Reshaping an antibody against a Fluviicoccus adhesin-like protein

The starting design is an antibody Fv modelled against the surface-adhesin protein E-like domain-containing protein from Fluviicoccus. Its heavy chain (HC) lies across the target's strands and joins the light chain (LC) in holding a neighbouring loop. All structures and binding effects described here are computed predictions, with no laboratory measurement behind them.

Target sequence: MRILPLALLAALPLLAHAETWSPAASRDGDTWTVDTDSIKSLTVAGKTVKQVSVRAKYKEITEDLGRQYNEVQTTDIYDCAGNTSATREEKQSLSGKPVHSRTTPDDQLEYIDIFPNTASADIAKVVCGK

Starting design: VH: EVQLVESGGGLIQPGGSLRLSCAASGFDVSYNYMSWVRQAPGKGLEWVSVIKNFGRTSYADSVKGRFTISRDNSKNTLYLQMSSLRAEDTAVYYCARNYRNSLAYWGQGTMVTVSS VL: DIQMTQSPFTLSASVGDRVTITCRASQSIGKYLNWYQQKPGKAPKLLIYAADELRSGVPSRFSGSESGTDFTLTISSLQPEDFATYYCQQYYNERFTFGQGTKVEIK

Structure prediction before any mutation:
């Protein structure tokens, strides 16, 4: 007679991640959407910043860095007070087919200016509540 | 330390083609706005082109359709492919990194002379 | 394109003079304007960004201001090393146009 212990049913801590992809910019046939459910405040290197997931779809295929792609999904960091942004994660696709991915460590993030009249400026309005 | 070193300038005939290179160190060219700026002998600065994060580009009207800005992250290098060159393209060509609100880092330039 | 009109084209001054250089934008550009210094045979150097913010290491005798579409670079007491050509440059959009330049010469 064997008694199998009923396995501890550890409920997988599946935090269902809700996603709400909303249009944020449209310029010259290109589109950017943001996952508004992904927007969160955090501290990076002593700065209070906002993190957001962004999807870019390009009208024409981009050739850059020896690759071809027309879709980019990023995890972006917005320094709303300093009006700069950086990219933590990047995933490139060509018509749905993955091409490249990259994750940048926090101490290597390069913050760039958010120029007016750009997709980044339009995204900042959504992310920074302007 | 950020450094930018241009190369590939020279003498070329009108209608010719030339590719300029800008070797970068101290930062990743793939996440920065990078520009080409030119200066004709004895003249002022003229912005030529920018490549943005994720590879989107813009050009001055005077060069649009003739010049192509590009980059190669494996060599951390910015390029300017010039074609259908004209005498008015004669200039020192600078590459520059956009950092914060400005073109804060410049190379020393490479001379392009378009003459028959 | 946004046009940047500098004046004067040439300015003669003595060491110790207060020097003022003006740049006018063809449309409103907010504070998205930079000032550069260039010496002969050298690449330009950034002095001022965002119309009035000094770059780290730039002497405090340099200052910038704006009123509407008019932008001013001021050198409060000109030094021998300040004889150079100065350029304004807009970055309101991704087309970064420059002014024509102002050459500051020894009088």
């Amino acid at each position: 007679m064997r008694i199998l212990p009923l396995a501890l049913l550890a409920a997988l801590p599946l935090l269902a991640h809700a996603e709400t992809w909303s249009p944020a910019a449209s310029r010259d046939g290109d589109t950017w959407t943001v996952d508004t459910d992904s927007i969160k405040s955090l501290t990076v290197a002593g700065k209070t910043v906002k993190q957001v997931s962004v999807r870019a779809k390009y009208k024409e295929i981009t050739e850059d860095l020896g690759r071809q792609y027309n879709e980019v999904q990023t995890t972006d960091i917005y320094d709303c007070a300093g009006n700069t942004s950086a990219t933590r994660e990047e995933k490139q696709s060509l018509s749905g087919k993955p091409v490249h991915s990259r994750t940048t460590p926090d101490d290597q993030l390069e913050y760039i200016d958010i120029f007016p009249n750009t997709a980044s400026a339009d995204i900042a309005k959504v992310v920074c509540g302007k | 330390e950020v450094q930018l070193v241009e190369s590939g300038g020279g003498l070329i005939q009108p209608g010719g083609s030339l590719r300029l290179s800008c070797a970068a160190s101290g930062f990743d060219v793939s996440y920065n706005y990078m520009s080409w700026v030119r200066q004709a002998p004895g003249k002022g600065l003229e912005w030529v082109s920018v490549i943005k994060n994720f590879g989107r580009t813009s050009y001055a009207d005077s060069v649009k359709g003739r010049f192509t800005i590009s980059r190669d992250n494996s060599k951390n290098t910015l390029y300017l492919q010039m074609s259908s060159l004209r005498a008015e393209d004669t200039a020192v060509y600078y590459c520059a990194r956009n950092y914060r609100n400005s073109l804060a880092y410049w190379g020393q330039g490479t001379m392009v002379t378009v003459s028959s | 394109d946004i046009q940047m009109t500098q004046s004067p084209f040439t300015l003669s001054a003595s060491v110790g003079d207060r020097v003022t250089i003006t740049c006018r934008a063809s449309q409103s550009i907010g504070k998205y304007l930079n000032w550069y210094q260039q010496k002969p045979g050298k690449a330009p150097k950034l002095l001022i960004y965002a119309a009035d913010e000094l770059r780290s290491g730039v002497p405090s005798r340099f200052s910038g201001s704006e009123s509407g579409t008019d932008f001013t670079l001021t050198i409060s007491s000109l030094q021998p090393e300040d004889f150079a050509t100065y350029y304004c440059q807009q970055y309101y959009n991704e087309r970064f146009t420059f002014g024509q330049g102002t050459k500051v010469e020894i009088k």

Numbering is sequential along each chain, and residues without an HC or LC label belong to the target. On the strands, HC Phe54 rests against Thr74, Thr87 and Glu90, while HC Arg56 and HC Arg71 form salt bridges with Asp30 and Asp64, respectively. In the loop, Phe115 is surrounded by HC Tyr33, HC Asn98 and LC Phe96. Each round is made from, and compared with, the incumbent, the best design so far.

Q: Round 1 puts aspartate in place of HC Asn98, tyrosine in place of HC Arg100 and tyrosine in place of LC Glu94. The old residues touch Phe115, Asp113 and Thr118, respectively. Is this favourable or unfavourable for binding?

A: Strongly unfavourable, by prediction. The variant cannot be placed reliably on the target, so contacts offer no explanation.

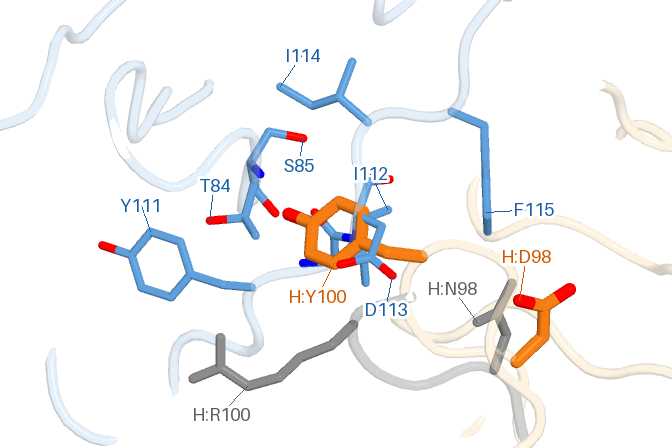
Tyrosine at HC 100 and aspartate at HC 98 are overlaid on the earlier pose near Asp113 and Phe115, with old side chains gray, new ones orange and target residues blue. Dashes in these pictures mark polar contacts in a single prediction; some don't hold up in repeat predictions, and the text doesn't count them.

Q: Round 2 puts tyrosine in place of HC Asn32, which hydrogen-bonds to Glu110 from CDR-H1. Does this improve or worsen binding?

A: It improves predicted binding, and the swap is kept. The ring lies against Glu110 and the pose shifts. Backbone hydrogen bonds form between HC Ser30 and Arg102 and between HC Arg100 and Glu110, while HC Asp28 and HC Tyr31 lose bonds to Glu110 and Glu90. Broader packing may outweigh those losses.

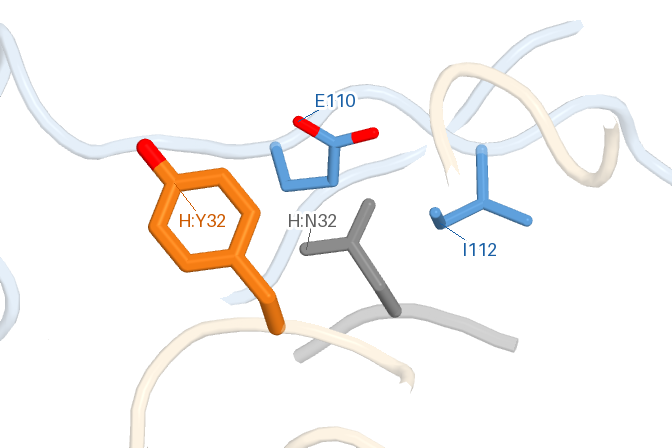
Tyrosine in place of HC Asn32 is shown with Glu110 and Ile112.

Q: Round 3 puts lysine in place of HC Gly55, histidine in place of HC Tyr99 and glycine in place of LC Tyr32. The HC residues only graze the target, while LC Tyr32 bonds to the Ile114 backbone and touches Phe115 and Pro116. Which label fits: beneficial, detrimental or neutral?

A: Highly detrimental in the model, with no dependable pose. Removing a ring from the target loop could contribute, but the swaps cannot be separated.

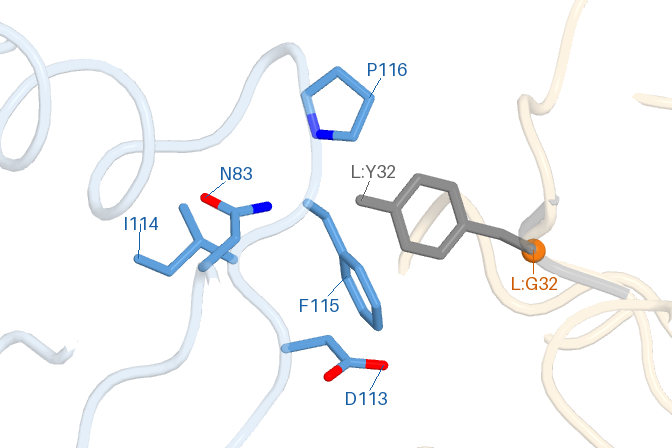
Glycine in place of LC Tyr32 is overlaid on the earlier pose beside Ile114, Phe115 and Pro116.

Q: Round 4 puts proline in place of HC Ile51, glutamine in place of HC Arg100 and isoleucine in place of LC Tyr91. In that order, the old residues skim Asp64, form a salt bridge with Asp113 and touch Phe115. Is the set favourable or unfavourable?

A: Very unfavourable, as computed, and the pose is uncertain. Glutamine gives up the charge facing Asp113, and proline may distort CDR-H2, though neither cause is established.

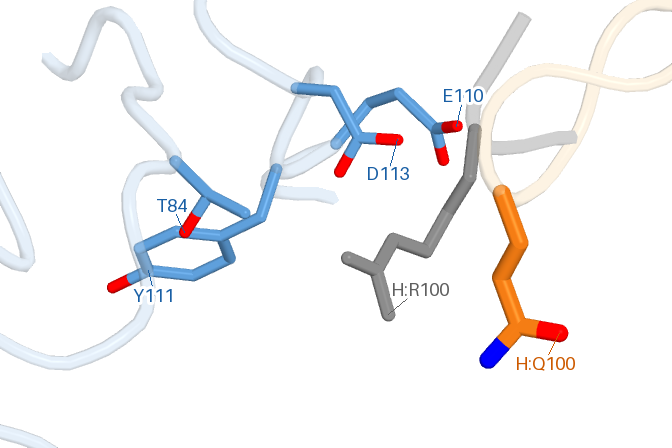
Glutamine in place of HC Arg100 is overlaid on the earlier pose near Glu110 and Asp113.

Q: Round 5 puts methionine in place of HC Arg56, a CDR-H2 residue that pairs with Asp30 and lies along Tyr58 and Thr62. Does binding improve or worsen?

A: Predicted binding worsens greatly. Methionine still reaches Tyr58 but loses Thr62 and the salt bridge. This lone swap suggests that the site needs a positive charge as well as a long side chain.

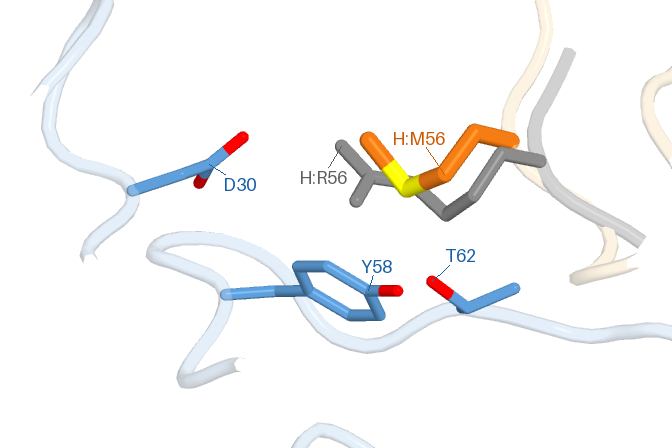
Methionine in place of HC Arg56 is shown with Asp30, Tyr58 and Thr62.

Q: Round 6 puts leucine in place of HC Asn53, aspartate in place of HC Ser58 and glutamate in place of LC Arg55. The first brushes Arg102 from CDR-H2, and the others have no lasting contact. Is this beneficial, detrimental or neutral?

A: Beneficial, by prediction, and all three swaps are kept. None of the new residues touches the target consistently. Elsewhere, HC Arg56 gains a hydrogen bond to Thr62, HC Asn73 meets Leu65, and HC Arg100 loses its bond to Glu110. The contacts do not clearly explain the gain.

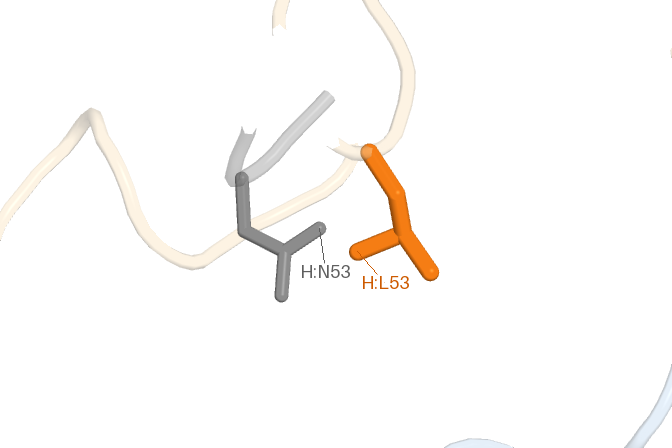
Leucine in place of HC Asn53 is shown with no target residue near enough to draw.

Q: Round 7 puts tyrosine in place of HC Phe54 and glutamine in place of LC Tyr32. The phenylalanine sits against Val72, Thr74, Thr87 and Glu90, and the old tyrosine against Pro116. Is the pair favourable or unfavourable?

A: Strongly unfavourable in the model. HC Tyr54 keeps the packing and adds a hydrogen bond to Thr87, while LC Gln32 hardly reaches the loop. Burying a hydroxyl or losing the ring on Pro116 could be the cost. An added hydrogen bond does not guarantee a gain.

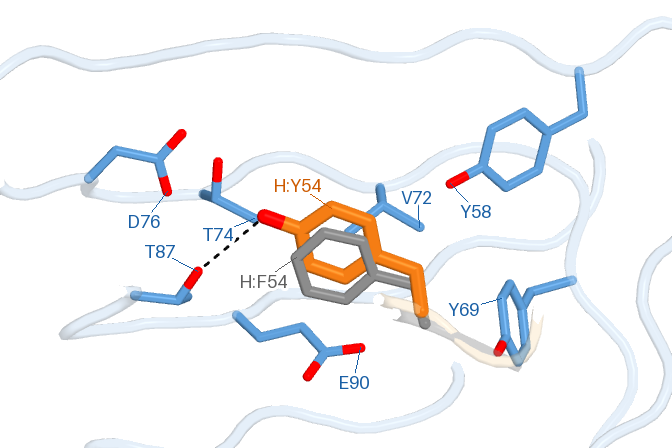
Tyrosine in place of HC Phe54 is shown among Val72, Thr74, Thr87 and Glu90.

Q: Round 8 puts aspartate in place of HC Asn101, which touches Asp113 and Phe115 from CDR-H3. Does this improve or worsen binding?

A: It worsens predicted binding. Both contacts remain, but a negative charge now sits beside Asp113. Since the shape changes little, repulsion is the likely reason.

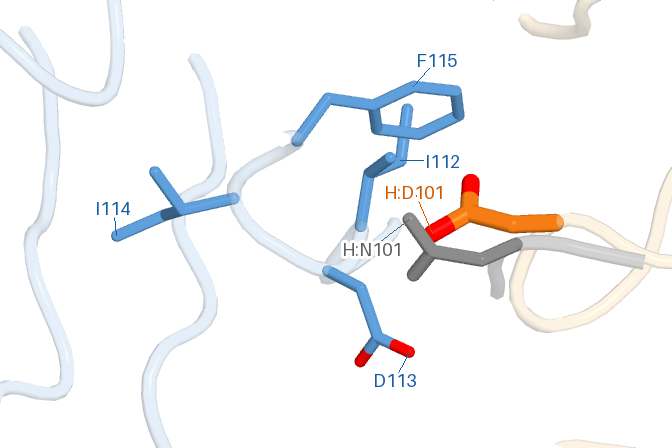
Aspartate in place of HC Asn101 is shown with Asp113 and Phe115.

Q: Round 9 puts tyrosine in place of HC Asn98 and threonine in place of LC Arg95. Neither CDR3 residue keeps a regular contact in the incumbent. Is this beneficial, detrimental or neutral?

A: Highly beneficial, as computed, and both swaps are kept. HC Tyr98 packs against Phe115, which LC Tyr91 releases, and HC Tyr32 and HC Leu53 settle onto Ile112. Better cover for these hydrophobic residues plausibly helps, although neither swap is tested alone.

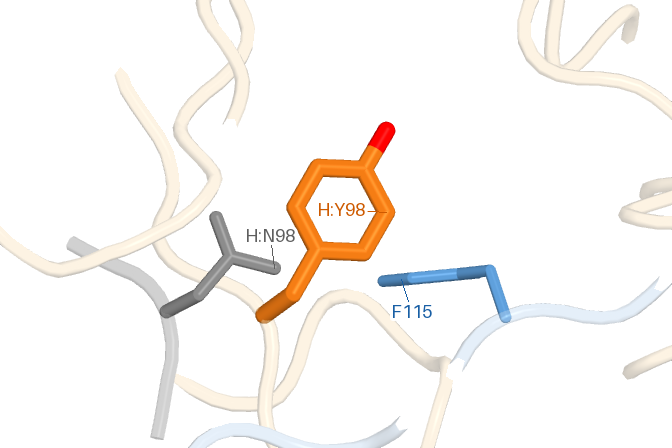
Tyrosine in place of HC Asn98 is shown with Phe115.

Q: Round 10 puts phenylalanine in place of HC Tyr32, valine in place of HC Leu53 and serine in place of LC Tyr32. Both HC residues touch Ile112, HC Tyr32 also hydrogen-bonds to Glu110, and LC Tyr32 covers Pro116. Is this favourable or unfavourable?

A: Unfavourable, by prediction. The Ile112 packing survives, but phenylalanine lacks the hydroxyl for Glu110, and serine scarcely meets Pro116. Either loss may matter.

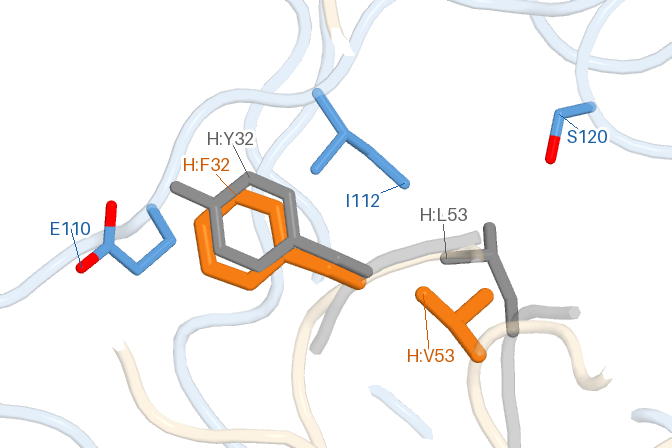
Phenylalanine at HC 32 and valine at HC 53 are shown with Glu110 and Ile112.

Q: Round 11 puts isoleucine in place of both HC Tyr32 and LC Tyr32, and proline in place of HC Tyr99. The first tyrosine holds Glu110 and Ile112, the second touches Pro116, and the third grazes Asp113. Does binding improve or worsen?

A: Modelled binding worsens sharply. LC Ile32 keeps Pro116, but HC Ile32 loses Glu110, and neighbouring bonds to Arg102 and Thr104 disappear. A loosened CDR-H1 may outweigh a new salt bridge from HC Arg97 to Glu110, and proline could also strain CDR-H3.

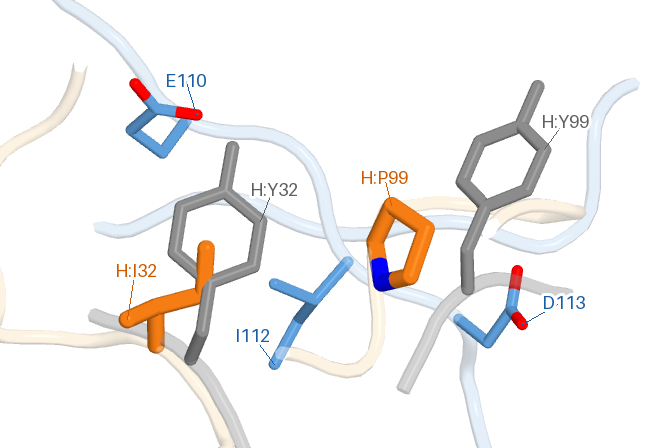
Isoleucine at HC 32 and proline at HC 99 are shown with Glu110, Ile112 and Asp113.

Q: Round 12 puts glycine in place of HC Tyr31, which touches Arg102, Thr104 and Glu110, and asparagine in place of LC Tyr92, which lies against Asn117. Is this beneficial, detrimental or neutral?

A: It looks neutral in the prediction, so the incumbent stays. Glycine gives up most of the ring's contacts, while LC Asn92 keeps a backbone bond to Asn117 and adds a hydrogen bond there. Both rings may be dispensable, or the effects may cancel.

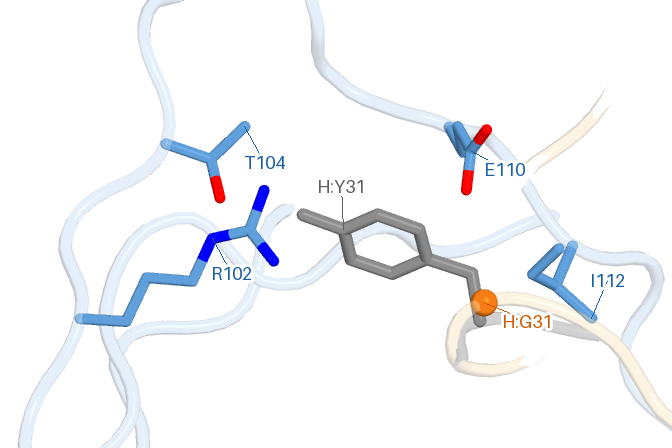
Glycine in place of HC Tyr31 is shown with Arg102, Thr104 and Glu110.

Q: Round 13 puts serine in place of LC Glu94, which rests on Thr118 from CDR-L3. Is this favourable or unfavourable?

A: Neither; predicted binding is about the same, and the swap is not kept. Serine loses the Thr118 contact, which therefore seems to contribute little.

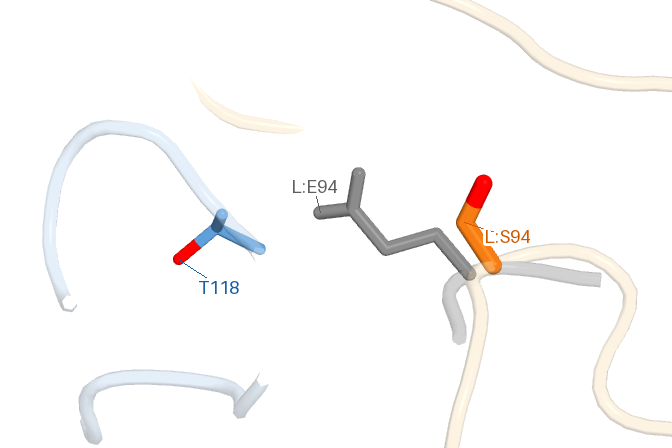
Serine in place of LC Glu94 is shown with Thr118.

Q: Round 14 puts glycine in place of HC Leu53, methionine in place of LC Tyr91 and isoleucine in place of LC Phe96. The old residues pack against Ile112, Pro116 and Phe115, respectively. Does binding improve or worsen?

A: It is predicted to worsen greatly. Methionine meets Phe115, but glycine and isoleucine make no lasting contact, and HC Tyr32 leaves Ile112. Thinner hydrophobic packing around the loop is a likely cause.

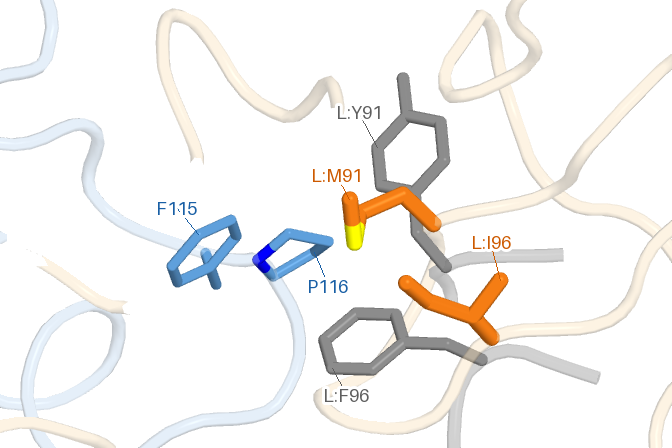
Methionine at LC 91 and isoleucine at LC 96 are shown with Phe115 and Pro116.

The best design comes from round 9 and is predicted to bind far better than the start, with a confidently modelled interface. It carries HC Tyr32, HC Leu53, HC Asp58, HC Tyr98, LC Glu55 and LC Thr95.

Final design: VH: EVQLVESGGGLIQPGGSLRLSCAASGFDVSYYYMSWVRQAPGKGLEWVSVIKLFGRTDYADSVKGRFTISRDNSKNTLYLQMSSLRAEDTAVYYCARYYRNSLAYWGQGTMVTVSS VL: DIQMTQSPFTLSASVGDRVTITCRASQSIGKYLNWYQQKPGKAPKLLIYAADELESGVPSRFSGSESGTDFTLTISSLQPEDFATYYCQQYYNETFTFGQGTKVEIK

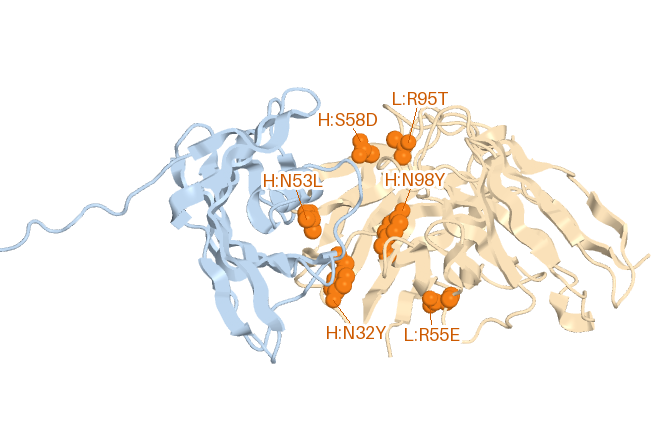
The final complex is shown with the target pale blue, the binder pale orange and the changed side chains as orange spheres.

The predictions favour aromatic and hydrophobic cover for the target loop. That means tyrosine at HC 32 against Glu110 and Ile112, leucine at HC 53 on Ile112, rings at HC 33, HC 98 and LC 96 around Phe115, and tyrosines at LC 32 and LC 91 on Pro116. Much of this rests on contacts and grouped swaps, so individual shares are uncertain. On the strands, they favour keeping HC Phe54 and the arginine at HC 56 facing Asp30.

LC 94 appears tolerant, as perhaps are HC 31 and LC 92. The predictions argue against a negative charge at HC 101 beside Asp113, against removing the charge at HC 56, and against shrinking several of the side chains around Ile112, Phe115 and Pro116 at once.